The target was a RelE/ParE family toxin of a type II toxin-antitoxin system, from an unclassified Brevundimonas. Its site spanned a strand surface, neighboring helices and a loop near the C-terminus.

Target sequence, possibly one domain of the protein: MNRVLLTAAARADIAAALRHSRQTFGPAARARYARLFQLALSAIAEDSDRAGVREVADGLSTYHLRSSGRDLPRPDRVARPRHLIVFRRDGDRIAVVRVLDDRMDLPARLP

Starting binder, a 75-residue minibinder: QSEKEKFLKRVVKKLSKALKSMKGMSKKEFKENFKKALDLFNEIMSSNASESSKKEARKILSMIASAAYELGENQ

Backbone model:
Amino acid sequence: MNRVLLTAAARADIAAALRHSRQTFGPAARARYARLFQLALSAIAEDSDRAGVREVADGLSTYHLRSSGRDLPRPDRVARPRHLIVFRRDGDRIAVVRVLDDRMDLPARLP
Amino acid sequence: QSEKEKFLKRVVKKLSKALKSMKGMSKKEFKENFKKALDLFNEIMSSNASESSKKEARKILSMIASAAYELGENQ
């Protein structure tokens, strides 16, 4: 099992995501999303090469939250997870460096 | 700092075109460009850039990361 650490930037990103969930959908939605983050971090700790992990640079990978939480009871599920965990690996140590919104409207909207 | 945003937008546009084609960029080239984008993003976020600039930088990096993830899922 890998040792997972959150950088200050990643903690701030998660806090911002949880604040948005609370503001938009209320405290119960925030609680469900917080649990989903915990499950995703545990999944990465268990296997940093698991399904749903994609390497995007040397030692740097992403994991989408939608890959976790499918086995939760219905009241605890997040209907549409929308975040990518970006993490760095070094041996058995994992540092979560950022948490980013997924953006399905790809850069075709850029000039 | 406006110049950093313009540069980041150009990098995103180049990466977006390469990702859609998949034939225009090797895995190595993509990884190098992603790392450059992440490094520039972190530089902007740690700077005295305006909140508007930081919000735009985050949006741009999120688009790159999402594109990489979705294209990988479709391969």

The binder's second helix faced target V56, L60 and R98, while its third ran from target L100 and R103 toward R54 and H64. All structures and binding effects here were computed and would need confirming by experiment. Each trial modified the parent, meaning the best design up to that point.

Trial 1 was F34L+K35E+A68F+Y69R. Binder F34 had packed on target V56 and L60, and Y69 on R54, H64 and L84, while K35 grazed A57 and A68 grazed V56. The set was predicted to hurt binding. No reliable pose emerged, so no single substitution could be blamed, though arginine at 69 may have been repelled by target R54.

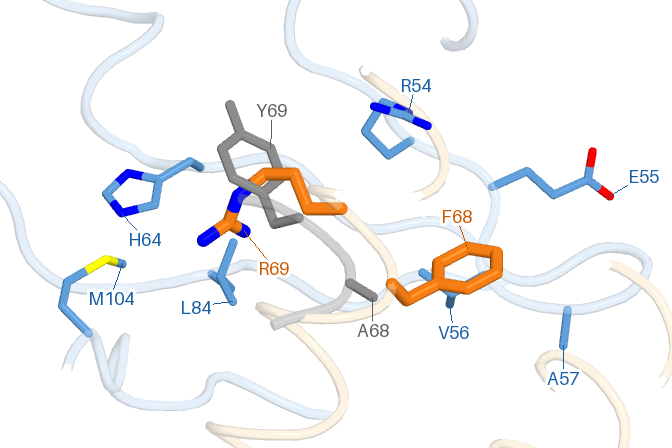
Y69R and A68F overlaid on the parent's pose near target R54, V56 and H64, with old side chains gray, new ones orange and target residues blue. Dashes in these pictures mark polar contacts in a single prediction; the text counts only contacts that most of the models share.

Trial 2 was L38E+K59Y+S66T+E70R. Binder L38 had rested on target L60, and K59 brushed R103. S66 lay against D102 and R103, hydrogen bonding to the latter's backbone, and E70 paired with R66 and packed on M104. The variant underperformed the parent in the prediction. Its placement was uncertain, but a charge beside L60 and a reversed charge facing R66 were both plausible costs.

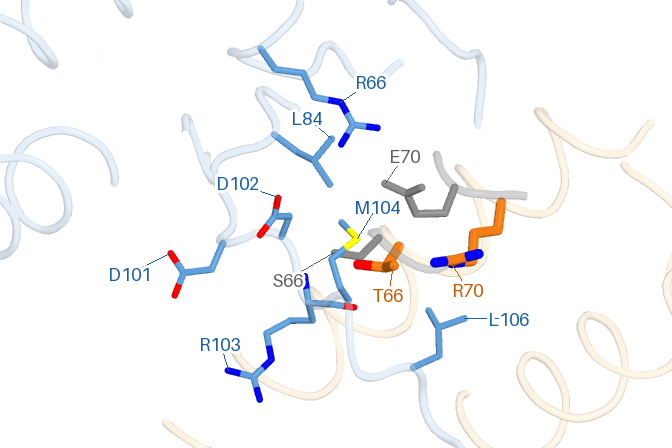
S66T and E70R overlaid on the parent's pose near target R66, D102, R103 and M104.

Trial 3, K35R+A67N, replaced binder residues that only skimmed target A57 and L106, respectively. Bearing these substitutions, the binder was expected to bind less strongly. It could not be placed with confidence, and such faint original contacts did not explain why.

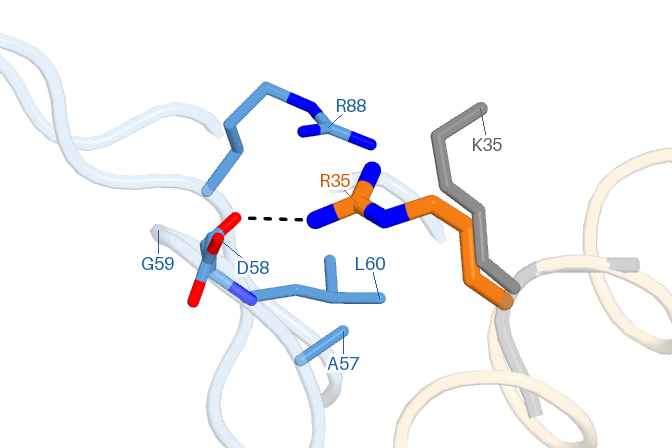
K35R beside target A57, D58 and R88.

Trial 4 was K20I+F30Y+G72L+E73R. Binder K20 had grazed target A108, G72 and E73 had grazed R54, and E73 also brushed R66; F30 had no stable contact. Predicted affinity decreased relative to the parent. No dependable pose resulted. Arginine at 73 may have suited the nearby target arginines poorly, but it was not tested alone.

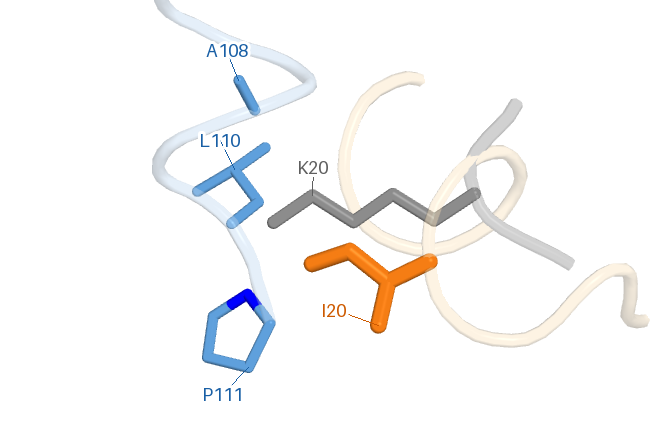
K20I beside target A108, L110 and P111.

Trial 5 was R58Y. Binder R58 had formed a salt bridge with target D13 and a hydrogen bond to the V99 backbone, despite lying near the like charge of R98. The substitution appeared to hurt modelled binding. The pose became uncertain, perhaps because neutral tyrosine could not replace the charge pairing with D13.

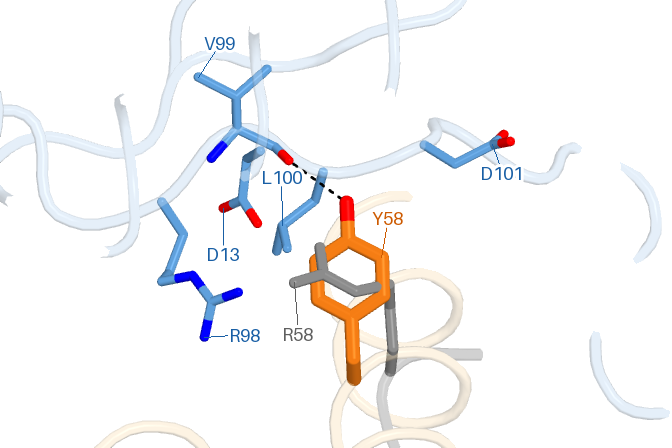
R58Y beside target D13, R98 and V99.

Trial 6, S16R+F30L+F34Y+R58D, altered binder R58 again, along with F34, which had sat on target V56 and L60. S16 had brushed P107, and F30 made no lasting contact. The set fell behind the parent in predicted binding. No trustworthy pose emerged. Aspartate at 58 would have faced a like charge in target D13, although the other substitutions could also have contributed.

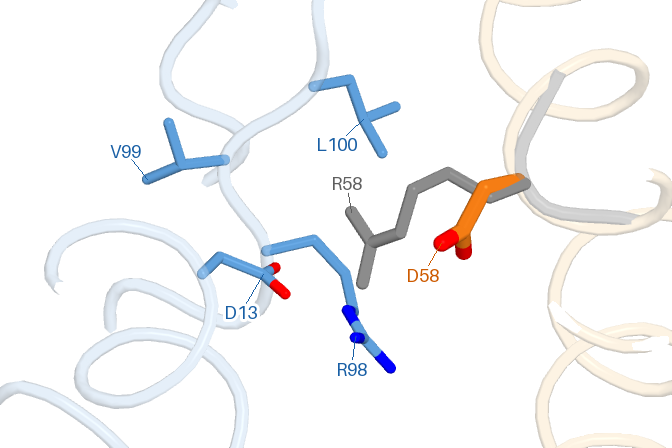
R58D overlaid on the parent's pose near target D13, R98 and V99.

Trial 7, K35L, changed only the binder lysine that skimmed target A57. With leucine there, the binder was predicted to bind less strongly. Its placement was unresolved, and the slight contact of the lysine offered no explanation.

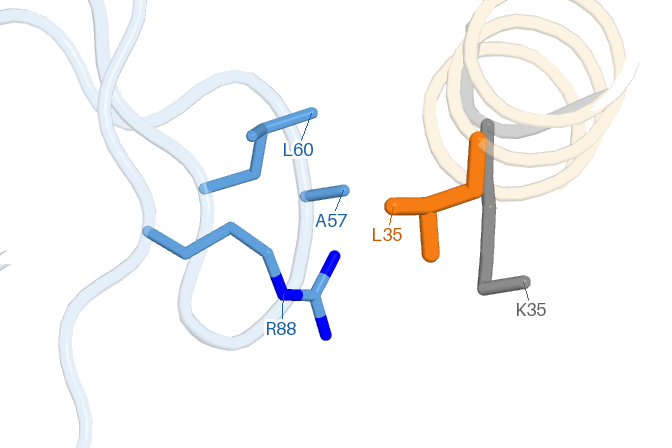
K35L beside target A57, L60 and R88.

Trial 8 was K31V+Y69N. Binder K31 had paired with target E55 and lain across V56 and A57, while Y69 packed on R54, H64 and L84. Computed affinity dropped below the parent's. There was no convincing pose, possibly because the shorter side chains gave up a salt bridge and a ring's packing surface together.

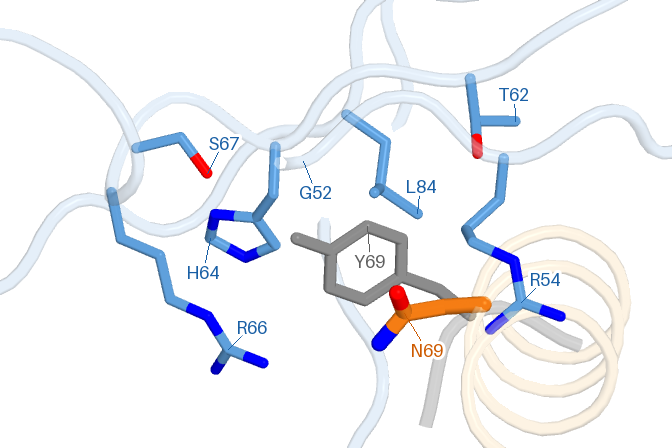
Y69N overlaid on the parent's pose near target R54, H64 and L84.

Trial 9 was M45Q+L61P. Binder M45 had brushed target R98, and L61 had packed on L100. The pair was predicted to weaken binding. No firm pose was found. Proline lacks the backbone amide hydrogen that a helix needs, so it may have distorted the third helix as well as removing leucine's contact.

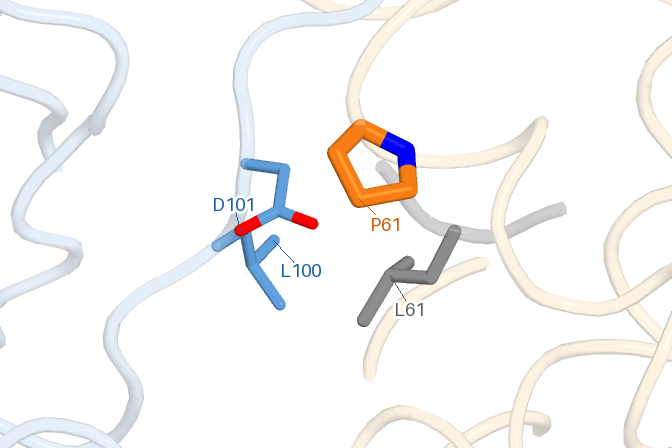
L61P overlaid on the parent's pose near target L100 and D101.

Trial 10, M63K, replaced a binder methionine nestled against target R103, L106, P107 and L110. In the prediction, it underperformed the parent. The complex could not be modelled reliably. Lost nonpolar packing may have mattered in this parent, which need not make it a general rule for the position.

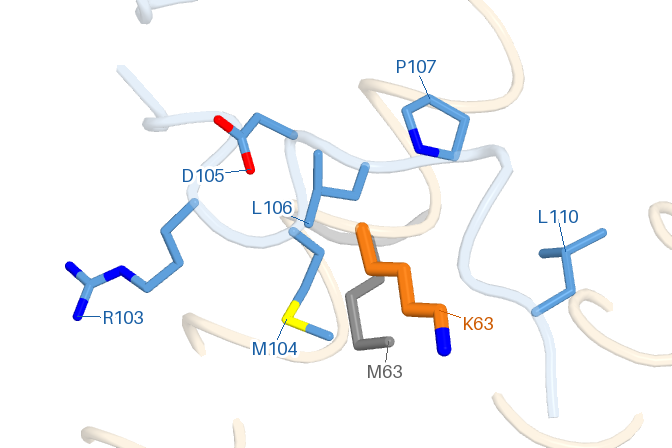
M63K beside target R103, L106, P107 and L110.

Trial 11 was K31Y+M63F, removing the same binder methionine and the lysine paired with target E55. Carrying both aromatic residues, the binder was expected to bind more weakly. Again the pose was uncertain. As in trial 8, the E55 salt bridge was no longer possible, but neither trial isolated its worth.

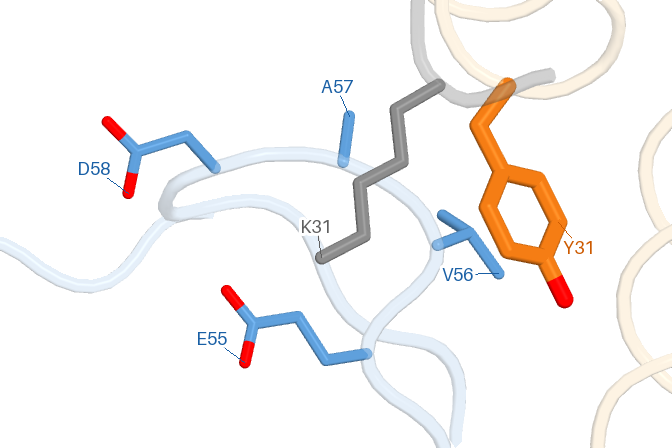
K31Y beside target E55, V56 and A57.

Trial 12 was L38F, at a position where the binder's leucine had packed only on target L60. Predicted affinity increased greatly, and the variant became the parent. F38 kept the L60 contact and also reached V86, V97 and R98, although binder N42 lost its hydrogen bond to R98. The larger ring probably filled a mostly hydrophobic patch that leucine had left partly uncovered. This gain belonged to a single substitution.

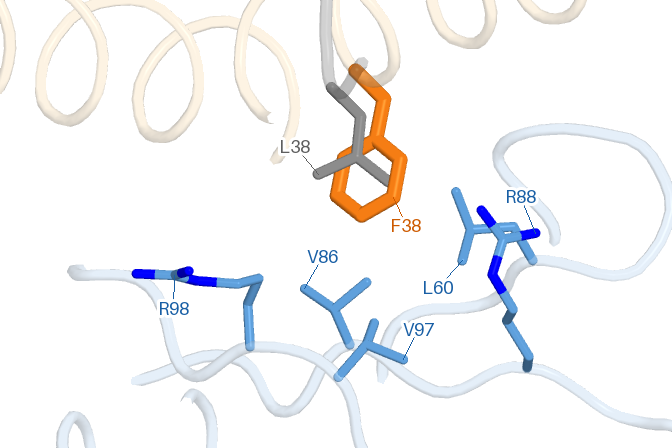
L38F beside target L60, V86, V97 and R98.

Trial 13 was Y69H+G72M. In the new parent, binder Y69 had packed on target R54, H64 and M104, and G72 had grazed R54. The pair was predicted to help binding and was carried forward. H69 packed on R54, T62, Y63, H64 and L84 and hydrogen bonded to T62, while M72 lay against R54. Elsewhere, binder E70 gained a salt bridge with target R66, and S66 lost its packing on M104. A compact polar ring seemed to suit this recess, but its share could not be separated from the methionine's.

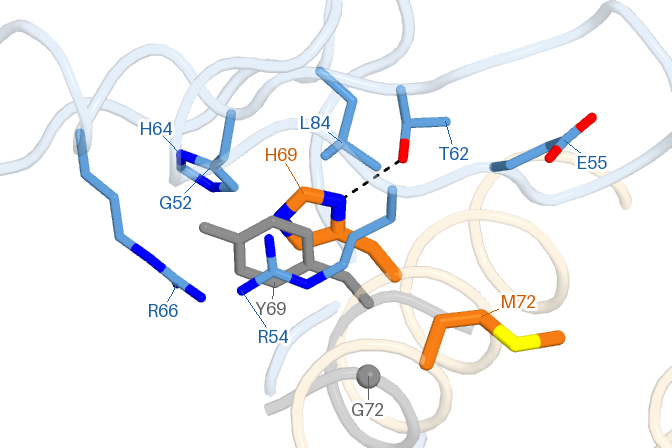
Y69H and G72M beside target R54, T62, H64 and L84.

Trial 14 was S16P+F34W+A65L+A67V. Binder F34 had packed on target V56 and L60. The others made light contact: S16 with L110 and P111, A65 with L84 and L100, and A67 with P107 and L110. The set fell far short of the parent in predicted binding. No credible pose remained. The bulkier side chains may have crowded the interface, or proline may have disrupted the first helix.

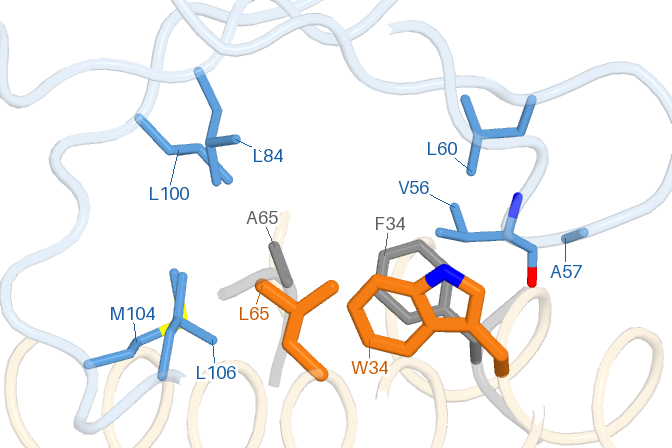
F34W and A65L beside target V56, L60, L84 and L100.

Trial 15 was K35L+K59A+M63K+A68M. Binder K35 had skimmed target A57, K59 had skimmed R103, M63 had packed on R103 and L110, and A68 on V56. Bearing this set, the binder was predicted to bind more strongly, and it became the parent. L35 now packed on A57 and M68 on V56, while A59 still only brushed R103. K63 packed on R103 but no longer on L110. Added nonpolar coverage of V56 and A57 may have helped. Yet K35L and M63K had each lowered predicted binding alone in the starting design, so their effects apparently depended on context, or their companions outweighed them.

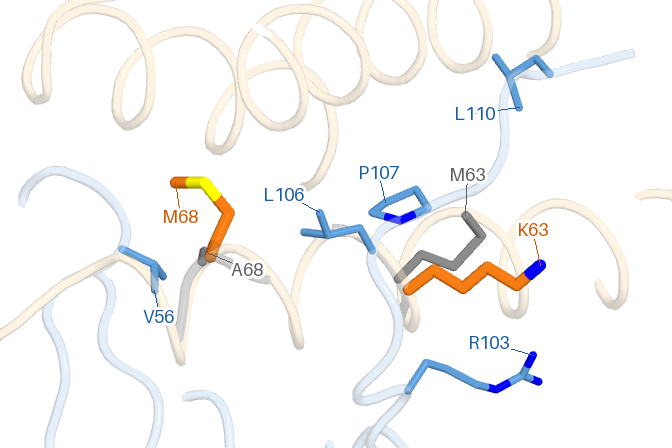
M63K and A68M beside target V56, R103 and L110.

Trial 16 was K23R+R58Y. Binder K23 had no steady target contact, while R58 still paired with target D13 and bonded to the V99 backbone. Computed affinity decreased against the parent, which was retained. R23 stayed out of steady contact. Y58 hydrogen bonded to the backbones of V99 and D101 and packed on L100, but the D13 salt bridge was gone, as was binder N42's bond to R98, which the parent had regained. Together with trials 5 and 6, this suggested that the positive charge was worth more than the new contacts.

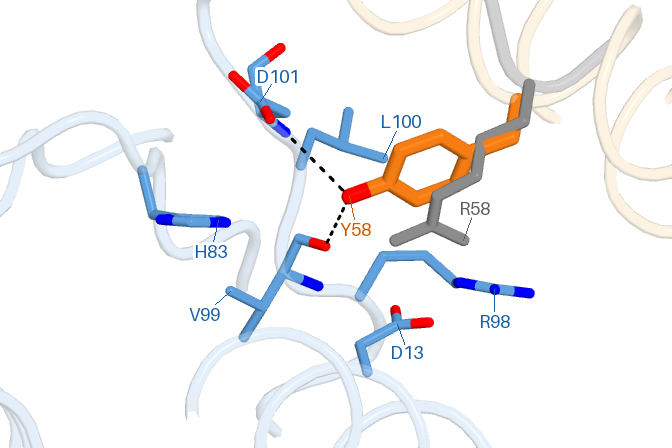
R58Y beside target D13, V99, L100 and D101.

The best design overall came from trial 15 and carried K35L+L38F+K59A+M63K+A68M+Y69H+G72M. It was predicted to bind far better than the start, with a confidently modelled interface.

Final sequence: QSEKEKFLKRVVKKLSKALKSMKGMSKKEFKENFLKAFDLFNEIMSSNASESSKKEARAILSKIASAMHELMENQ

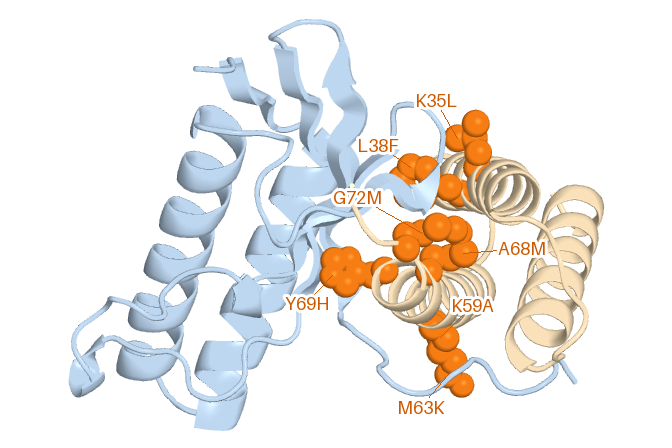
The whole final complex, with the target pale blue, the binder pale orange and side chains that differ from the start as orange spheres.

The predictions favored, most clearly, phenylalanine at binder position 38, covering target L60, V86, V97 and R98. Nonpolar binder residues extended that surface: F34, L35 and M68 over target V56 and A57, F41 on R98, I60 on L110 and L61 on L100. A small polar ring at 69, bonding to target T62, was favored jointly with methionine at 72 against R54.

Around this core, the favored design matched charges: binder R58 with target D13, K31 with E55, D39 with R88 and E70 with R66. Of these, only R58 was tested alone. Binder S62, K63 and S66 lay along target R103, with the small, polar S66 bonding to its backbone. The predictions argued against removing the positive charge at 58 and, less firmly because those substitutions came in groups, against helical prolines, reversed salt bridges, a charge at 38 and replacements for F34.